# A minibinder for a Xanthomonas DUF4224 protein

The target is a DUF4224 domain-containing protein from Xanthomonas.

Target sequence: MPQLCLSRDEIAELCRSPQRARQARFLQQNGIRHYLDAYGWPVVLRSAVEPTEKQKPAIPEWKSNKAP

Starting binder: SPLASPAEIEAMQTTLRINMALYRLYRRRYKRLAASPLAGSPAGRREIARLKRVMGAFMEIQRFWRRLIRANGATPQDDGAEEEEADWRRIAAS

Modelled complex:
């Protein structure tokens, strides 16, 4: 069955910390959509981190001038 | 266009590292499902295909950010990237 959210271990790996406050700070600082549960643990939906066809990375203007 | 500042380059490096970590998380999900009894089921085959599409997207995002970091005169902080890309090519071909 597809998992709706990242596991706590996956969030810890993404944020490089097992501590919920540091995880929340990392997610906020890097603009990753999340929620906090009643105990302050981040909840990250797969949709918050998976690219979609409509959410392809914005290509900065300078990329076309410099990219190999 | 002017070169990115050191702070902007660091933000690019962080974005690259995030996408490398995301690739690894999804690779683990892929490997677990591919090794399970569910891999051959219709739902399992659909999910495997979906995971591979997501992994490929993370790899393309990483390639974009590596190019951008280099275009700004910096070296990507991406230990293990070559081995990971080779591993992705094997998965994509499977």
């Amino acid at each position: 069955m597809p998992q709706l959210c990242l596991s706590r271990d996956e969030i810890a790996e993404l944020c490089r910390s097992p501590q919920r406050a540091r995880q929340a700070r990392f997610l906020q600082q890097n603009g990753i959509r999340h929620y906090l549960d009643a105990y302050g643990w981040p909840v990250v939906l797969r949709s918050a981190v998976e690219p979609t066809e409509k959410q392809k990375p914005a290509i900065p203007e300078w990329k076309s001038n410099k990219a190999p | 266009s002017p070169l990115a500042s050191p702070a902007e380059i660091e933000a690019m490096q962080t974005t690259l590292r995030i996408n490398m970590a995301l690739y690894r998380l999804y690779r683990r999900r892929y490997k677990r499902l591919a090794a399970s009894p569910l891999a051959g089921s219709p739902a399992g085959r659909r999910e495997i295909a979906r995971l591979k599409r997501v992994m490929g997207a993370f790899m393309e995002i990483q390639r974009f950010w590596r190019r951008l970091i280099r275009a700004n005169g910096a070296t990507p902080q991406d230990d293990g990237a070559e081995e990971e890309e080779a591993d992705w090519r094997r998965i994509a071909a499977s």

Every structure and effect described here comes from a computer prediction of the interface, not from measurement.

## The binder's first helix

Q: What is your best estimate: does glutamine in place of the binder's Ile18 strengthen, weaken or preserve binding?

A: It weakens binding greatly, by this prediction. In the starting design, our current lead, Ile18 sits on the first helix and rests against the target's Phe26, Asn30 and Ile32. With glutamine, the binder can no longer be placed reliably on the target. A polar amide probably fits poorly against this largely nonpolar patch, where it would have to shed water. Ile18 stays.

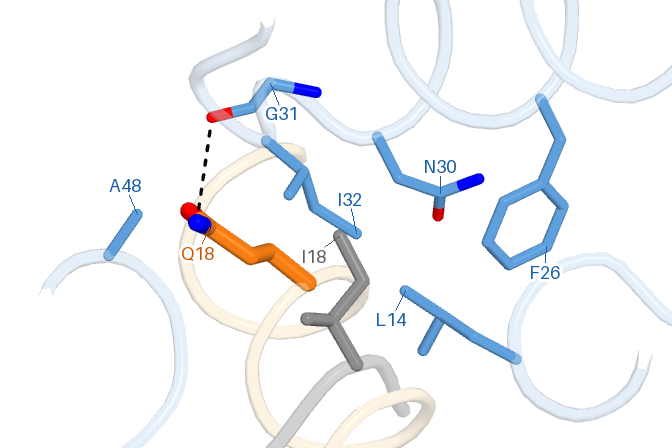
Glutamine (orange) in place of binder Ile18 (gray), with target residues including Phe26, Asn30 and Ile32 in blue. The close-ups each come from a single predicted structure, whose polar contacts are dashed; the text counts only contacts that most of the models share.

Q: What does methionine in place of the binder's Arg24 do to binding?

A: It weakens predicted binding. Arg24, on the first helix, only grazes the target's Glu13, and methionine finds no lasting partner. On the second helix, binder Leu68 also loses its contact with target Pro60. A positive charge near Glu13 may be useful, but so faint a contact does not really explain the result. We keep arginine.

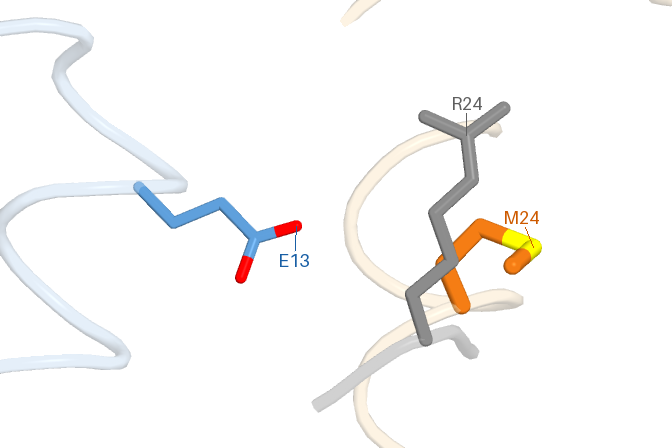
Methionine in place of binder Arg24, with target Glu13.

Q: Does valine in place of the binder's Leu22 sacrifice binding strength?

A: Yes, a great deal of predicted strength is lost. Leu22 extends from the first helix to the target's Leu14 and Val49, whereas the valine variant has no dependable bound arrangement. Valine is also nonpolar, but it is shorter and branches next to the backbone, so it may fail to reach these partners. Leucine remains.

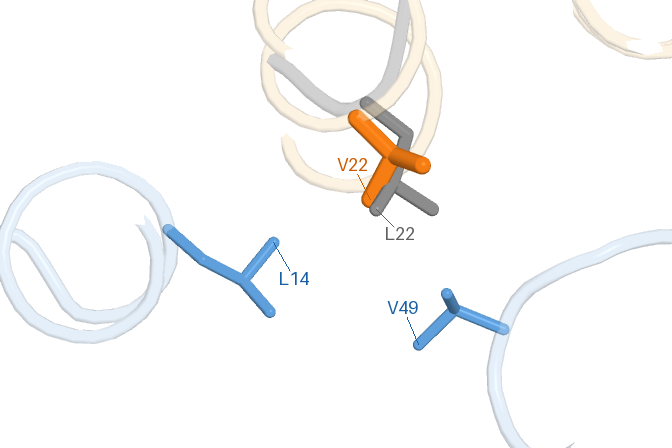
Valine in place of binder Leu22, laid onto the earlier design's pose, with target Leu14 and Val49.

Q: With isoleucine in place of the binder's Tyr26, would you classify binding as increased, decreased or unchanged?

A: Sharply decreased, in the prediction. Tyr26, a turn further along the helix, lies against the target's Glu50 and forms a hydrogen bond with it. Isoleucine has neither the ring nor the hydroxyl, and the modelled complex becomes uncertain. This trial alone cannot tell us which loss matters more. The current lead is unchanged.

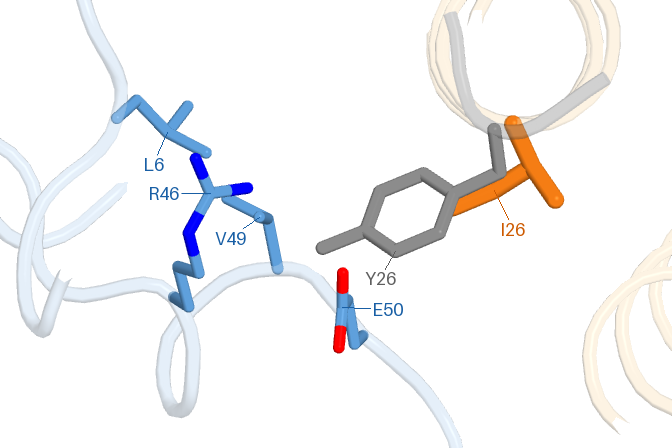
Isoleucine in place of binder Tyr26, with target Leu6, Arg46, Val49 and Glu50.

Q: Would you expect leucine in place of the binder's Thr14 to strengthen, weaken or preserve binding?

A: It weakens binding severely, by the computed estimate. Thr14, earlier in the first helix, merely brushes the target's Asn30, yet with leucine no convincing complex emerges. There may be little room for a larger side chain, or threonine's hydroxyl may suit its polar neighbour. The contacts leave the cause open, and threonine stays.

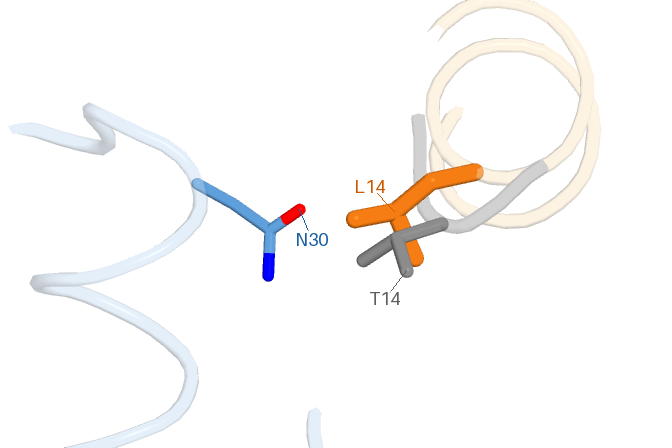
Leucine in place of binder Thr14, with target Asn30.

Q: What happens to binding with tyrosine in place of the binder's Arg29?

A: Predicted binding strengthens. Arg29, late in the first helix, touches the target's Gln3 and forms a salt bridge with its Glu10, but also sits near the positive charge of target Arg46. Tyrosine rests on target Pro2 instead. Relief from charge repulsion plausibly outweighs the lost salt bridge, although the whole binder also shifts. Its Trp65 meets target Ile59, while its Leu25 and Leu68 leave target Glu13 and Pro60, respectively. The Tyr29 variant becomes the current lead.

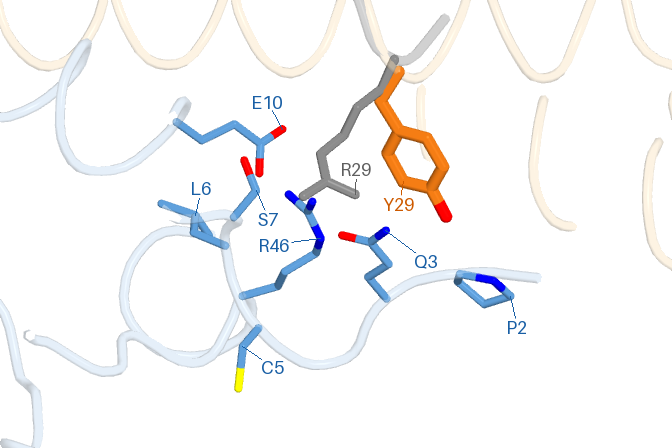
Tyrosine in place of binder Arg29, with target residues including Pro2, Gln3, Glu10 and Arg46.

## Opposite the target's Asn30 and Glu50

Q: Does arginine in place of the binder's Ile18 cost binding strength?

A: Yes, and the predicted cost is large. In the current lead, Ile18 lies against the target's Phe26 and Asn30. With arginine, the binder's position on the target is unresolved. Both a neutral polar side chain and a charged one have now fared badly here, which suggests that this patch needs a compact hydrophobic partner. We keep isoleucine.

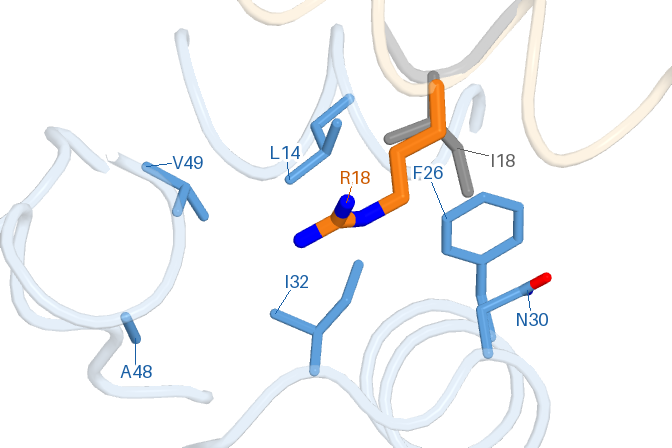
Arginine in place of binder Ile18, laid onto the earlier design's pose, with target residues including Leu14, Phe26, Asn30 and Ile32.

Q: Is binding increased, decreased or unchanged by phenylalanine in place of the binder's Thr14?

A: Greatly decreased, as modelled. Threonine's light touch on target Asn30 gives way to a complex too uncertain to interpret. Phenylalanine and leucine are both larger than threonine and both lack its hydroxyl, so either crowding or lost polarity could be responsible. A position with little contact is not necessarily free to vary, and Thr14 stays.

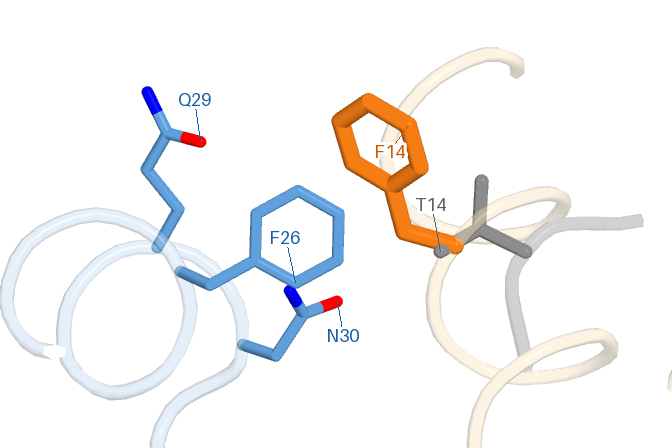
Phenylalanine in place of binder Thr14, with target Phe26, Gln29 and Asn30.

Q: By your estimate, does phenylalanine in place of the binder's Tyr26 strengthen, weaken or preserve binding?

A: It weakens binding a great deal, according to the prediction. The ring still lies against target Glu50 and now touches target Val49 as well, but the hydrogen bond to Glu50 is gone. Because the mutation removes only the hydroxyl, we can infer that this bond is an important part of what tyrosine supplies. Tyr26 is retained.

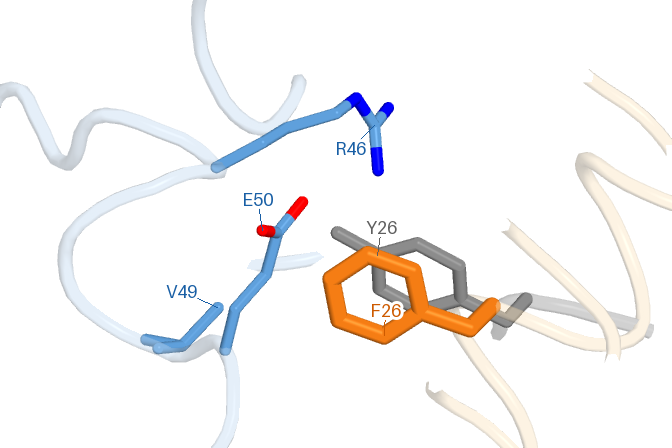
Phenylalanine in place of binder Tyr26, with target Arg46, Val49 and Glu50.

## Along the target's loops

Q: What does histidine in place of the binder's Arg53 do to binding?

A: Nothing notable; predicted binding holds about steady. Arg53, on the second helix, forms a salt bridge with the target's Glu53. Histidine makes no persistent contact, and the binder shifts. The bridge seems to contribute little overall, as is common for charge pairs that water can reach. The current lead keeps its arginine.

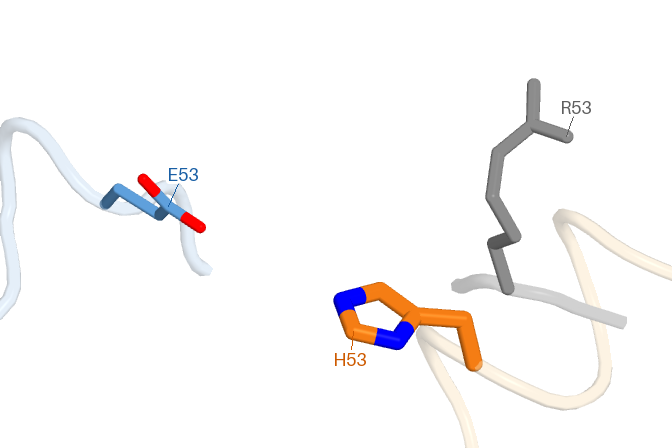
Histidine in place of binder Arg53, with target Glu53.

Q: Does histidine in place of the binder's Arg17 sacrifice binding strength?

A: No, predicted strength improves. Arg17, on the first helix, puts a positive charge beside the target's Arg16. Histidine, usually uncharged, settles against that arginine and forms hydrogen bonds with it and with the backbone of target Leu14. A repulsion appears to have been exchanged for a close polar fit. As the binder repositions, its Thr14 meets target Phe26 and its Leu25 meets target Leu6, while its Trp65 leaves target Ile59. His17 joins Tyr29 in the current lead.

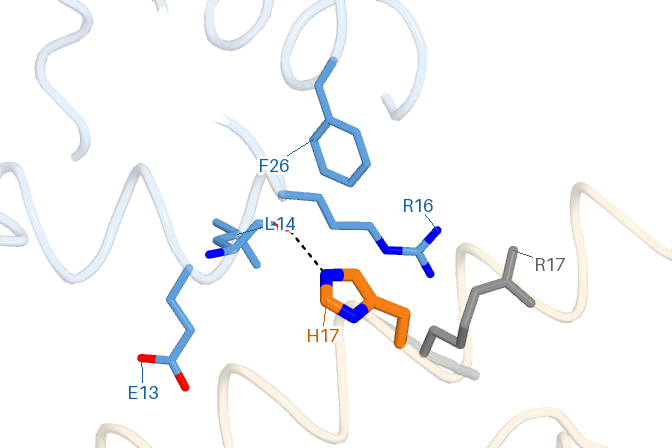
Histidine in place of binder Arg17, with target Glu13, Leu14, Arg16 and Phe26.

Q: How would you classify binding with arginine in place of the binder's Ile61: increased, decreased or unchanged?

A: Increased, in the prediction. In the current lead, Ile61 on the second helix touches the target's Pro57. Arginine reaches both Pro51 and Pro57 of that loop, perhaps because its long carbon chain can lie along the proline rings. Elsewhere, the hydrogen bond to target Arg16 passes from binder His17 to binder Thr14, and binder Val54 loses touch with target Glu50. Arg61 is carried forward.

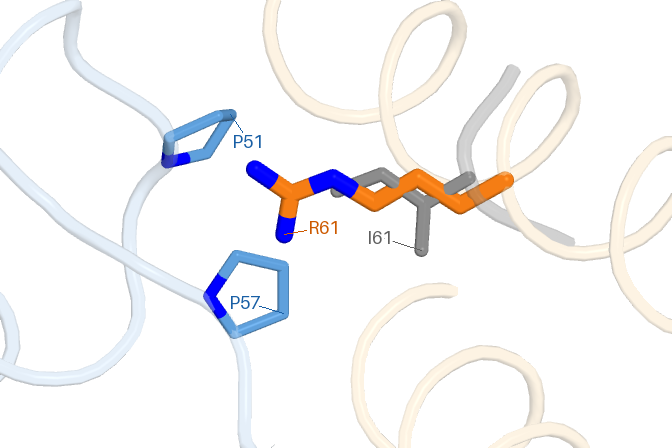
Arginine in place of binder Ile61, with target Pro51 and Pro57.

Q: What is your estimate for valine in place of the binder's Arg61: is binding stronger, weaker or preserved?

A: Weaker, by this prediction. Valine keeps the contact with target Pro57 but gives up target Pro51, much like the earlier isoleucine. Both short, branched side chains trail arginine, which supports the idea that reach matters here, though charge could also contribute. Arg61 stays.

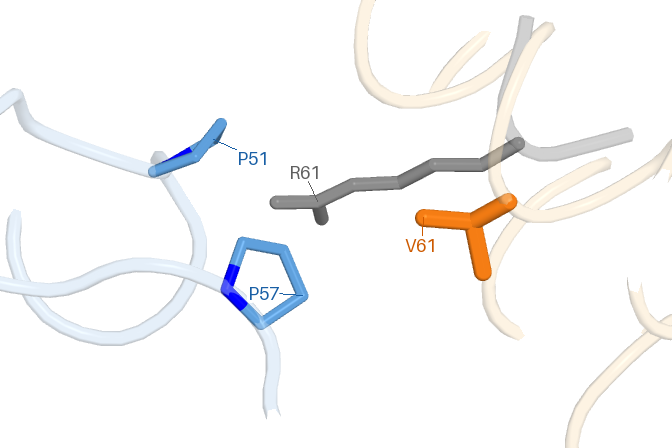
Valine in place of binder Arg61, with target Pro51 and Pro57.

## Around the target's Glu50, Pro51 and Glu10

Q: How does tryptophan in place of the binder's Tyr26 affect binding?

A: It weakens modelled binding. The larger ring lies against the target's Arg46 and Glu50 but does not reproduce the hydrogen bond. Binder Arg28 gains a salt bridge with target Glu10 and binder Val54 meets target Pro51, while binder Glu8 parts from target Trp62. Every replacement tried for Tyr26 lacks its hydroxyl, and extra packing apparently cannot make up for that. We keep tyrosine.

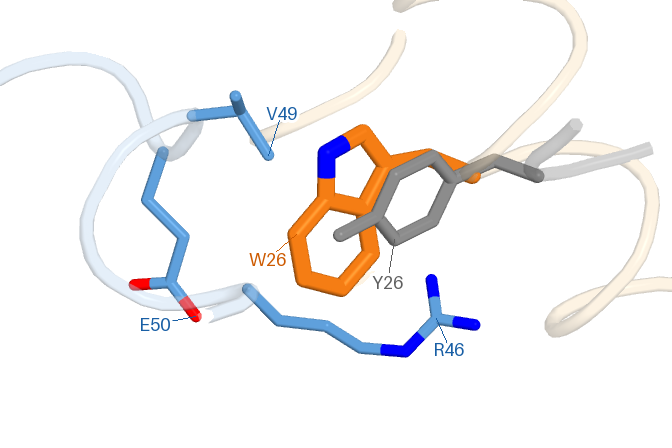
Tryptophan in place of binder Tyr26, with target Arg46, Val49 and Glu50.

Q: Is binding strength sacrificed with valine in place of the binder's Phe58?

A: Yes, predicted strength falls steeply. Both side chains touch target Pro51 from the second helix, so the local contact alone does not explain the drop. Elsewhere, the binder's Thr14, Leu22 and Arg61 lose their respective contacts with the target's Arg16, Leu14 and Pro57. Its His17, Arg24 and Val54 gain a hydrogen bond to target Arg16, a salt bridge with target Glu13 and a contact with target Glu50, in that order. The broad ring may help seat both helices in a way that valine cannot. Phe58 remains.

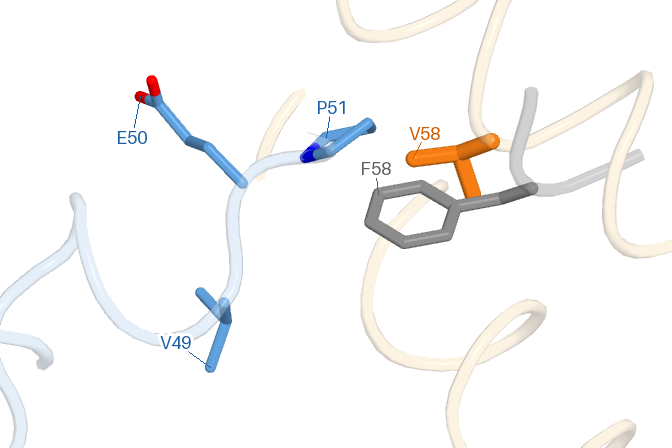
Valine in place of binder Phe58, with target Val49, Glu50 and Pro51.

Q: Does isoleucine in place of the binder's Leu25 leave binding increased, decreased or unchanged?

A: Increased, as computed. Leu25, on the first helix, touches the target's Leu6, Glu10 and Glu13, while isoleucine keeps only Glu10. Binder Val54 regains target Glu50, and binder Arg61 leaves target Pro57. The different branching may let the helix sit more comfortably, but the contacts offer no clear reason for the gain. Ile25 enters the current lead.

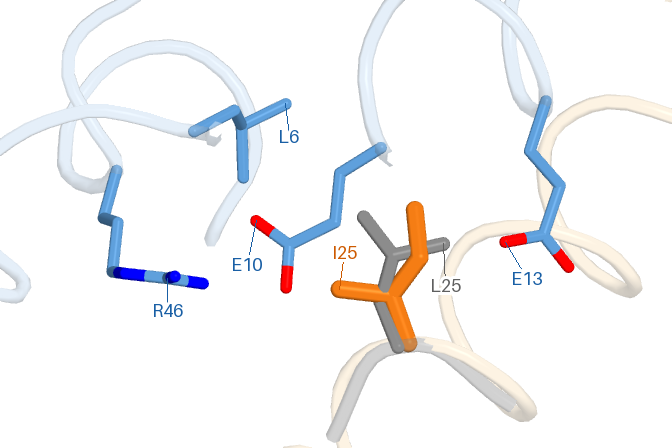
Isoleucine in place of binder Leu25, with target Leu6, Glu10, Glu13 and Arg46.

## The whole interface

The best design overall carries His17, Ile25, Tyr29 and Arg61. Its interface is modelled with confidence, and its predicted binding is far better than that of the starting design.

Final binder: SPLASPAEIEAMQTTLHINMALYRIYRRYYKRLAASPLAGSPAGRREIARLKRVMGAFMERQRFWRRLIRANGATPQDDGAEEEEADWRRIAAS

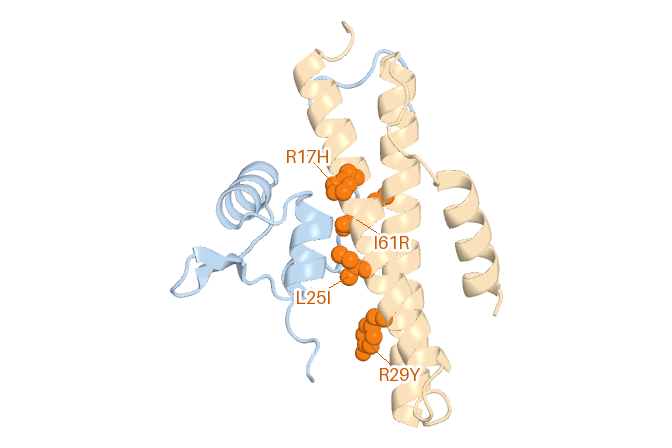
The final complex, with the target in pale blue, the binder in pale orange and the side chains that differ from the start as orange spheres.

The predictions favor a first helix that covers the target's Leu14, Phe26, Ile32 and Val49 with nonpolar side chains, supplied here by binder Ile18, Ala21 and Leu22. Beside them, they favor tyrosine at binder position 26 to form a hydrogen bond with target Glu50, a small threonine at position 14 and isoleucine at position 25. Near the target's Arg16 and Arg46, histidine at binder position 17 and tyrosine at position 29 do better than arginine.

On the second helix, the predictions favor an aromatic ring at position 58 and a long side chain at position 61, both against target Pro51. In the final model, binder Arg61 also forms a hydrogen bond with target Gln55. Binder Phe64, Trp65 and Leu68 follow the target's Pro57 and Pro60, while binder Ala4, Glu8 and Met12 meet target Trp62, although no trial tests these positions.

On the binder, the predictions argue against a polar or charged residue at position 18, valine at 22, 58 or 61, and a bulky nonpolar residue at 14. They also discourage removing the hydroxyl at 26, trading Arg24 for methionine, and setting arginines at 17 and 29 against the target's own.